# Side-chain swaps in a minibinder against a thioesterase

The target is a thioesterase from Actinomycetota.

Target sequence: MTVLDELTGARHTMTRRLAWHETDAAGHNHFAAAMRWLEEGEHALWRSLGQAAMVGAVPRVHVEADYLGRIFFDDELEVTTGVIRVGRTSASFGTVVRRDGQVVVETRHVVAYAPDPRGGAQPWPEDVRALLETPPATPDAG

Starting binder: GDELLREVLEYAYDMVRRTAEYLGLDPDEPVSYVDDGNRRRPYAGPNDDPDEAEIRLDFKDFVLIVTAKMNEDDGSFHIVIDIEFKN

Computed backbone of the complex, before any changes:
Amino acid sequence: MTVLDELTGARHTMTRRLAWHETDAAGHNHFAAAMRWLEEGEHALWRSLGQAAMVGAVPRVHVEADYLGRIFFDDELEVTTGVIRVGRTSASFGTVVRRDGQVVVETRHVVAYAPDPRGGAQPWPEDVRALLETPPATPDAG
Amino acid sequence: GDELLREVLEYAYDMVRRTAEYLGLDPDEPVSYVDDGNRRRPYAGPNDDPDEAEIRLDFKDFVLIVTAKMNEDDGSFHIVIDIEFKN
Repeated sequence: MTVLDELTGARHTMTRRLAWHETDAAGHNHFAAAMRWLEEGEHALWRSLGQAAMVGAVPRVHVEADYLGRIFFDDELEVTTGVIRVGRTSASFGTVVRRDGQVVVETRHVVAYAPDPRGGAQPWPEDVRALLETPPATPDAG
Repeated sequence: GDELLREVLEYAYDMVRRTAEYLGLDPDEPVSYVDDGNRRRPYAGPNDDPDEAEIRLDFKDFVLIVTAKMNEDDGSFHIVIDIEFKN
């Protein structure tokens, strides 16, 4: 089962081109790059939902990453991030990075909803939960 | 060999610091060690697989768990960074 098969709710696809500095440190840049793509994908998803302010309220508590293939300078990448599951005070996201249709990186991560500094994890507002749980009208629409 | 694990741990510590601040938790390094109570030591995975490592760091309010595994057949690798909260 791939990360794409696990997506149940909102999702967003962006494209980006691999930068030179992301290729200069083998292994090191590969791990750090995937984390950057996970963050960029999540931020783009929040933005597409009209919820960009959420970025400062959703610390990560779990990250999984699978590095499945190599990517090179100037490769064009499709980054799809979507919701896997919405818990009471947390939500799970998946990100798939593809090069020419081939999956090269998959990540899964969990955030806690913590809108108040030092206030701990809190239940999602109903409107935000509904946005996260609603898949796009057309499958794979970015 | 240890370069990937070092990079993963650096990211994991940064994640802990950011998350602990948002959740109001103590982000400081643990003062006790998991296996003997004196010094911090990595805990190797539950089997003898040399391509797999697991590290547990016992903080005041949570446990940080980092797992790294390499598939020798195709060179792929799998990383997990998890914060398990103590009630």

All structures here are computed, and every verdict on binding comes from a predicted interface score rather than a measurement.

## Y11V + G24Y

What follows from shrinking the binder's helical Tyr11 and enlarging its loop residue Gly24?

Result: The calculation strongly disfavors this variant. Val11 still meets target Phe31 and Met35 and adds Ala32, while Tyr24 packs against target Pro117 and Arg118. However, binder Met15 and Leu23 lose packing, suggesting that the helix sits less well.

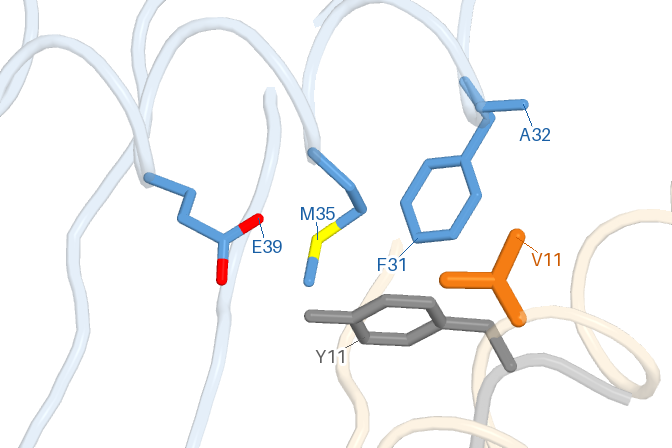
Y11V beside target Phe31, Ala32, Met35 and Glu39, with the old side chain gray, the new one orange and target residues blue. Each close-up shows one of several predicted models, with close polar atoms joined by dashes; some don't hold up in repeat predictions, and the text doesn't count them.

## E21Y + I79V

How does an aromatic ring on the helix fare alongside a smaller side chain on the strand?

Result: The pair is superior by the score and becomes the baseline. Glu21 only grazed target Arg118, whereas Tyr21 packs on Pro117 and forms a backbone hydrogen bond with Arg118. Val79 preserves isoleucine's contacts with target Phe31 and Ala65. Tyrosine stacking on proline is a plausible benefit, though neither swap is tested alone.

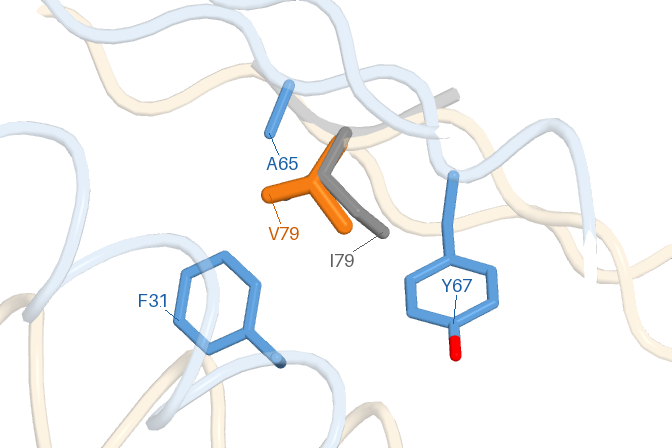
I79V with target Phe31, Ala65 and Tyr67.

## D14R + Y22N + L23F

What happens when the helix reverses a charge and moves a ring one position along?

Result: These swaps are predicted to be helpful and join the baseline together. Asp14 had no steady partner; Arg14 forms a salt bridge with target Glu39, as binder Arg18 gives up its own. Asn22 trades tyrosine's packing on target Ala114 and Pro117 for a hydrogen bond to the Ala114 backbone. Phe23 retains leucine's contacts with target Gly120 and Ala121 and also reaches Ala112 and Ala114, probably covering these small residues better.

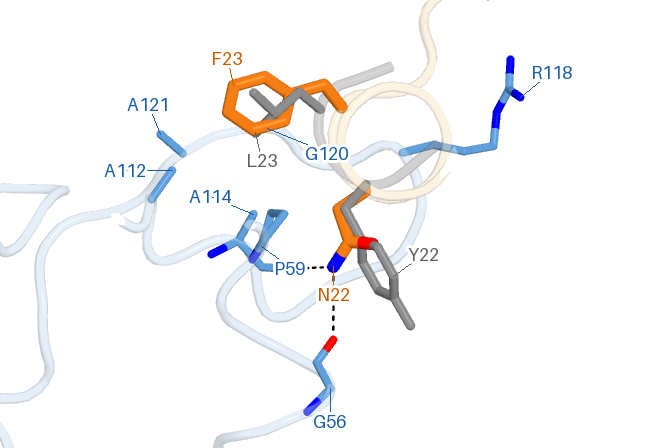
Y22N + L23F near target Gly56, Pro59, Ala112, Ala114, Gly120 and Ala121.

## R18D + F77Y + I83V

Binder Arg18, on the helix, lies near the similarly charged target Arg60. What does reversing it do, alongside two conservative strand swaps?

Result: The variant is inferior by the score. Asp18 removes the like-charge pairing but gains no salt bridge, merely brushing target Pro59. Tyr77 loses phenylalanine's packing on target His30, while Val83 holds Val61 as isoleucine did.

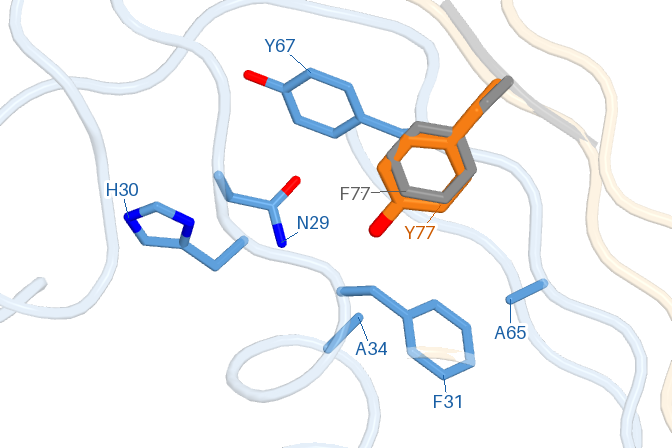
F77Y among target His30, Phe31 and Tyr67.

## E7Y + H78I

What if helical Glu7 and the strand's His78 become more hydrophobic?

Result: The swaps are predicted to be very harmful. Glu7 hydrogen-bonded to the backbone of target Asn29, Phe31 and Ala32, and His78 to target Asp66. Both replacements make only glancing contact. A carboxylate suits exposed backbone NH groups, so lost polar pairing is a likely cause.

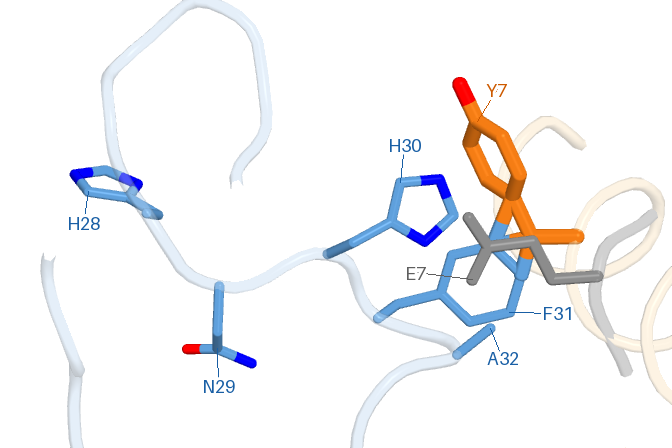
E7Y near target Asn29, Phe31 and Ala32.

## T19S + N22Y + F23S

How does the end of the helix respond to two serines and a restored tyrosine?

Result: This combination is heavily disfavored by the calculation. Ser19 loses threonine's hydrogen bond to the target Arg60 backbone, which Tyr22 takes up while abandoning asparagine's loop contacts. Ser23 has no steady partner. The binder shifts, perhaps because serine cannot replace phenylalanine as an anchor.

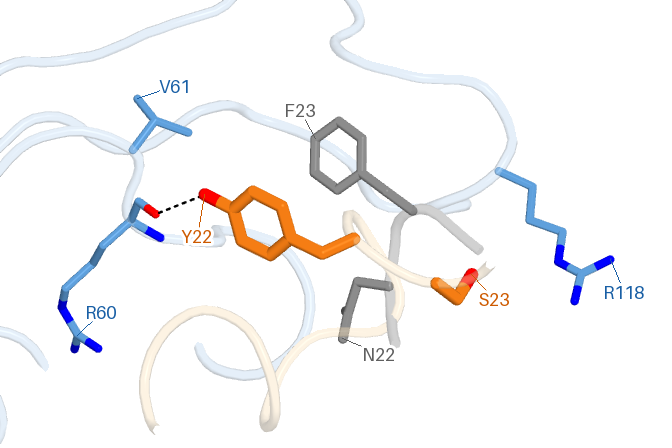
N22Y + F23S near target Arg60, Val61 and Arg118, with the old binder laid onto the new pose.

## F77Y + I83V

How do these strand swaps behave with Arg18 left in place?

Result: The calculation disfavors them, so R18D is not needed for the earlier decline. Tyr77 gains a hydrogen bond to target Asn29 but again loses His30, and Val83 keeps isoleucine's contacts. Binder Tyr11 and Met15 also lose some packing. Either swap could be responsible.

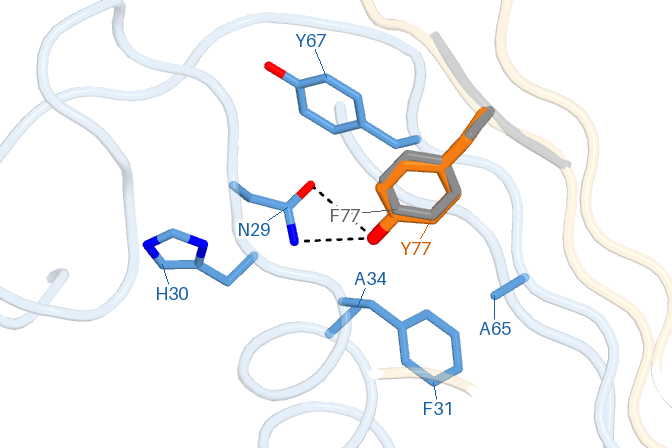
F77Y with target Asn29, His30, Phe31 and Tyr67.

## Y21V + H78Y

What comes of removing a tyrosine from the helix and adding one to the strand?

Result: By the score, this is inferior to the baseline. Val21 scarcely reaches target Pro117 and loses the backbone bond with Arg118. Tyr78 rests on target Asp66 without histidine's hydrogen bond, suggesting that a ring alone is insufficient there.

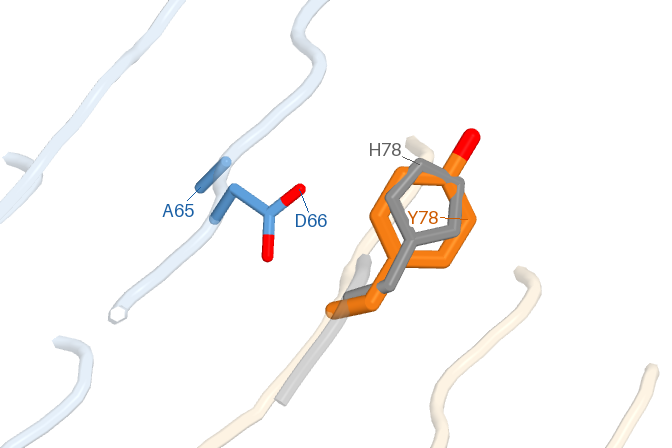
H78Y beside target Ala65 and Asp66.

## E3M + Y11T + V79L

What is the effect of two helix swaps plus a larger aliphatic residue on the strand?

Result: The prediction is substantial harm. Met3 only grazes target Asn29, where Glu3 had no steady contact, and Leu79 reproduces valine's contacts. Thr11 keeps target Phe31 and Met35 but loses tyrosine's packing and hydrogen bond with Glu39, so reach at position 11 may matter.

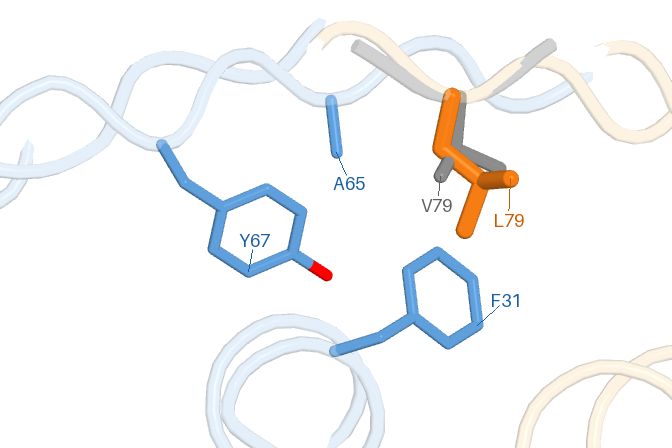
V79L with target Phe31, Ala65 and Tyr67.

## R14S + V79D + I81L

What happens when the helix loses a charge and the strand gains one, next to an isoleucine-to-leucine swap?

Result: The variant is far inferior by the score, and its pose is too uncertain to assign contacts. Serine cannot reproduce Arg14's salt bridge to target Glu39, and Asp79 would put a charge where valine met target Phe31. Leucine also favors strands less than Ile81, which paired with target Val63. Any of these could contribute.

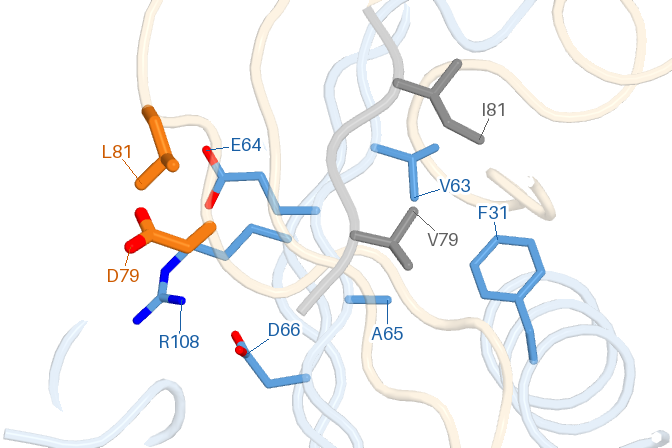
V79D + I81L laid onto the baseline pose, near target Phe31, Val63 and Ala65.

## E3N + N22W + V79H

How do rings at helix position 22 and strand position 79 fare, together with a neutral residue 3?

Result: The calculation strongly disfavors them. Asn3, like glutamate, finds no steady partner. Trp22 spreads over target Ala114 through Pro117 but loses hydrogen bonds to Ala114, Gly119 and Gly120. His79 leaves target Phe31 for Met35, Ala65 and Tyr67. Broader contact apparently fails to repay what is lost.

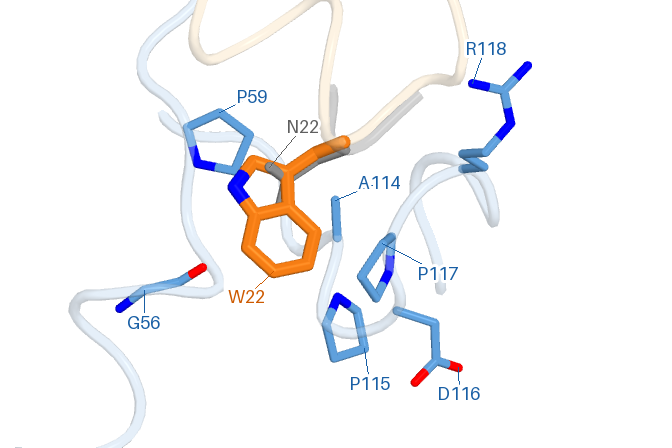
N22W with target Gly56, Pro59 and Ala114 through Arg118.

## Y21L + F23L + F77N

What if two helix aromatics become leucine and a strand aromatic becomes asparagine?

Result: Together they are predicted to be very harmful. Leu21 loses hold of target Pro117 and Arg118, and Leu23 retains only Gly120. Asn77 keeps its backbone pairing with target Tyr67 but sheds the packing on His30, Phe31 and Tyr67. The rings probably supplied important nonpolar surface.

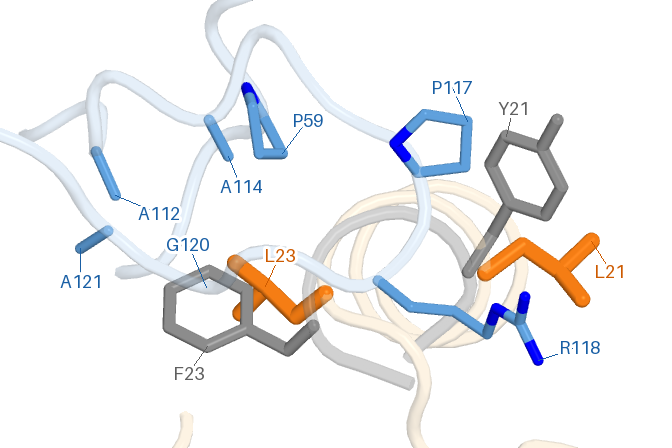
Y21L + F23L near target Ala112, Ala114, Pro117 and Gly120.

## E7M + F23I + G24P

How does the binder take two aliphatic helix swaps and a proline in the following loop?

Result: It is far inferior by the score, with no reliable placement on the target. Methionine lacks Glu7's carboxylate for bonding to the target backbone, isoleucine lacks Phe23's broad face, and proline restricts the backbone where glycine was flexible. These explanations remain guesses.

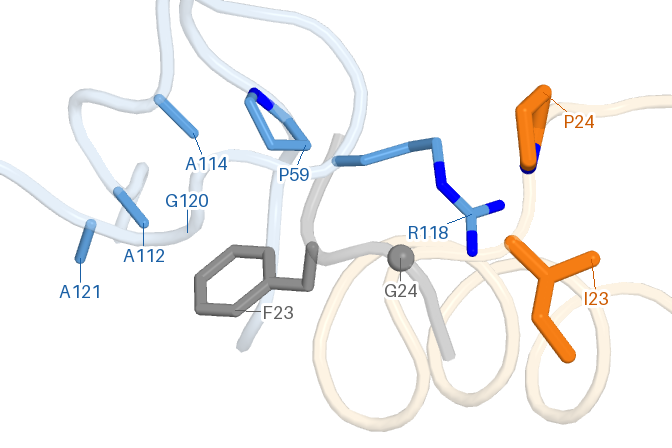
F23I + G24P laid onto the baseline pose, near target Ala112, Ala114, Arg118 and Gly120.

## M15K + D82N

What follows from adding a positive charge mid-helix and neutralizing an acid on the strand?

Result: The pair is sharply disfavored by the calculation. Lys15 forms a salt bridge with target Glu39, but sits near Arg60 and gives up methionine's packing on Val61, His62 and Val63. Asn82 preserves aspartate's contacts with target His62, making lysine the likelier cause.

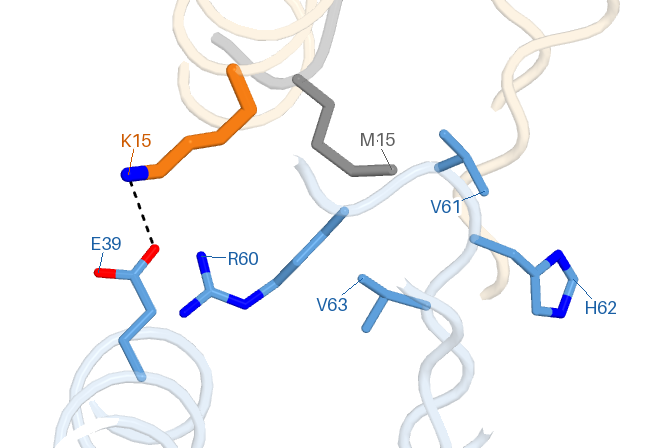
M15K among target Glu39, Arg60, Val61, His62 and Val63.

## G24Y + D82Q

What about a bulky loop residue combined with a longer, neutral side chain on the strand?

Result: These swaps are predicted to be harmful. Where glycine barely reached target Arg118, Tyr24 packs against it and adds a backbone bond with Pro117, yet binder Asn22 loses its bond with Arg118. Gln82 still hydrogen-bonds to target His62 but no longer packs on it.

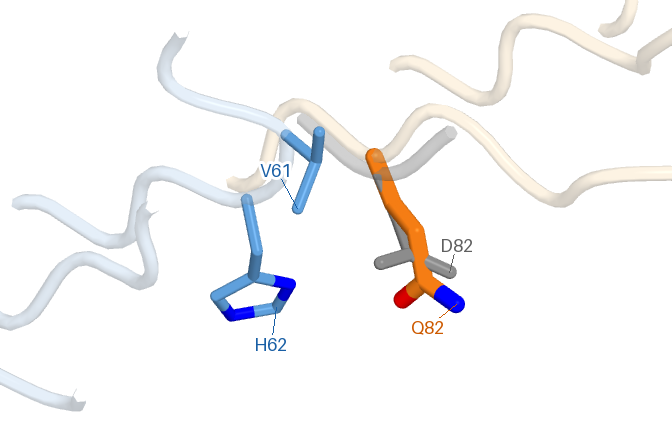
D82Q beside target Val61 and His62.

## N22Y + G24N + I83A

How does tyrosine at helix position 22 fare with a polar loop residue and a trimmed strand residue?

Result: The score ranks this variant far inferior. Tyr22 packs on target Ala114 but loses asparagine's hydrogen bonds to Ala114 and Arg118, while Asn24 gains packing on Arg118. Ala83 keeps its backbone pairing with target Val61 but loses the packing, plausibly because it is too short.

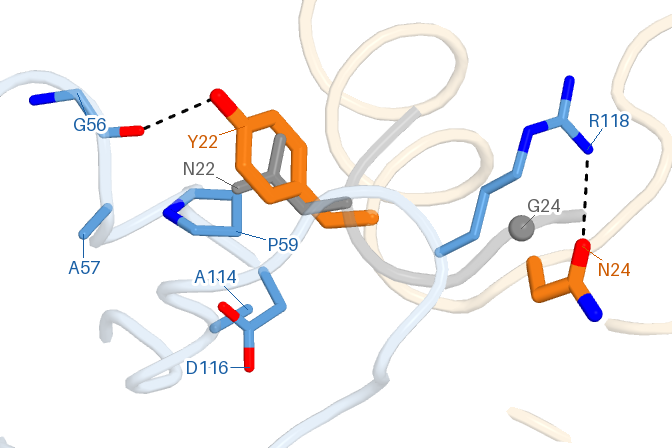
N22Y + G24N near target Gly56, Pro59, Ala114 and Arg118.

## The resulting design

The best design carries D14R + E21Y + Y22N + L23F + I79V. It is far superior to the start by the score, and its predicted interface is confident.

Final binder: GDELLREVLEYAYRMVRRTAYNFGLDPDEPVSYVDDGNRRRPYAGPNDDPDEAEIRLDFKDFVLIVTAKMNEDDGSFHVVIDIEFKN

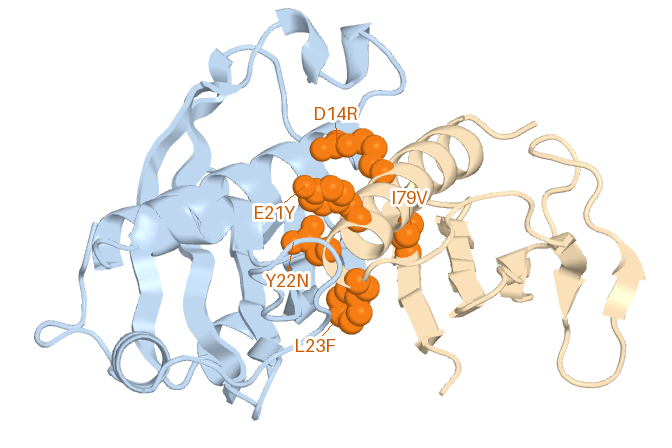
The whole final complex, with the target pale blue, the binder pale orange and side chains that differ from the start as orange spheres.

## What this target wants

The predictions favor a binder strand paired with target Val61 through Tyr67, flanked by a helix. Because the swaps came in groups, individual preferences are inferences.

On the strand, they favor phenylalanine at 77, valine at 79 and isoleucine at 81 and 83, with nonpolar packing on target Phe31, Tyr67 and Val61. Binder His78 and Asp82 supply polar partners for target Asp66 and His62.

On the helix, they favor Glu7 and Thr19 for bonding to the target backbone, Tyr11 and Arg14 for engaging target Glu39, and nonpolar Met15 against the target strand. Around target Ala112 through Ala121, the preferred pattern is aromatic Tyr21, compact polar Asn22 and aromatic Phe23, followed by Gly24.

The predictions argue against shrinking the aromatic anchors, placing charge at binder positions 15 or 79, and trading established hydrogen bonds for bulk.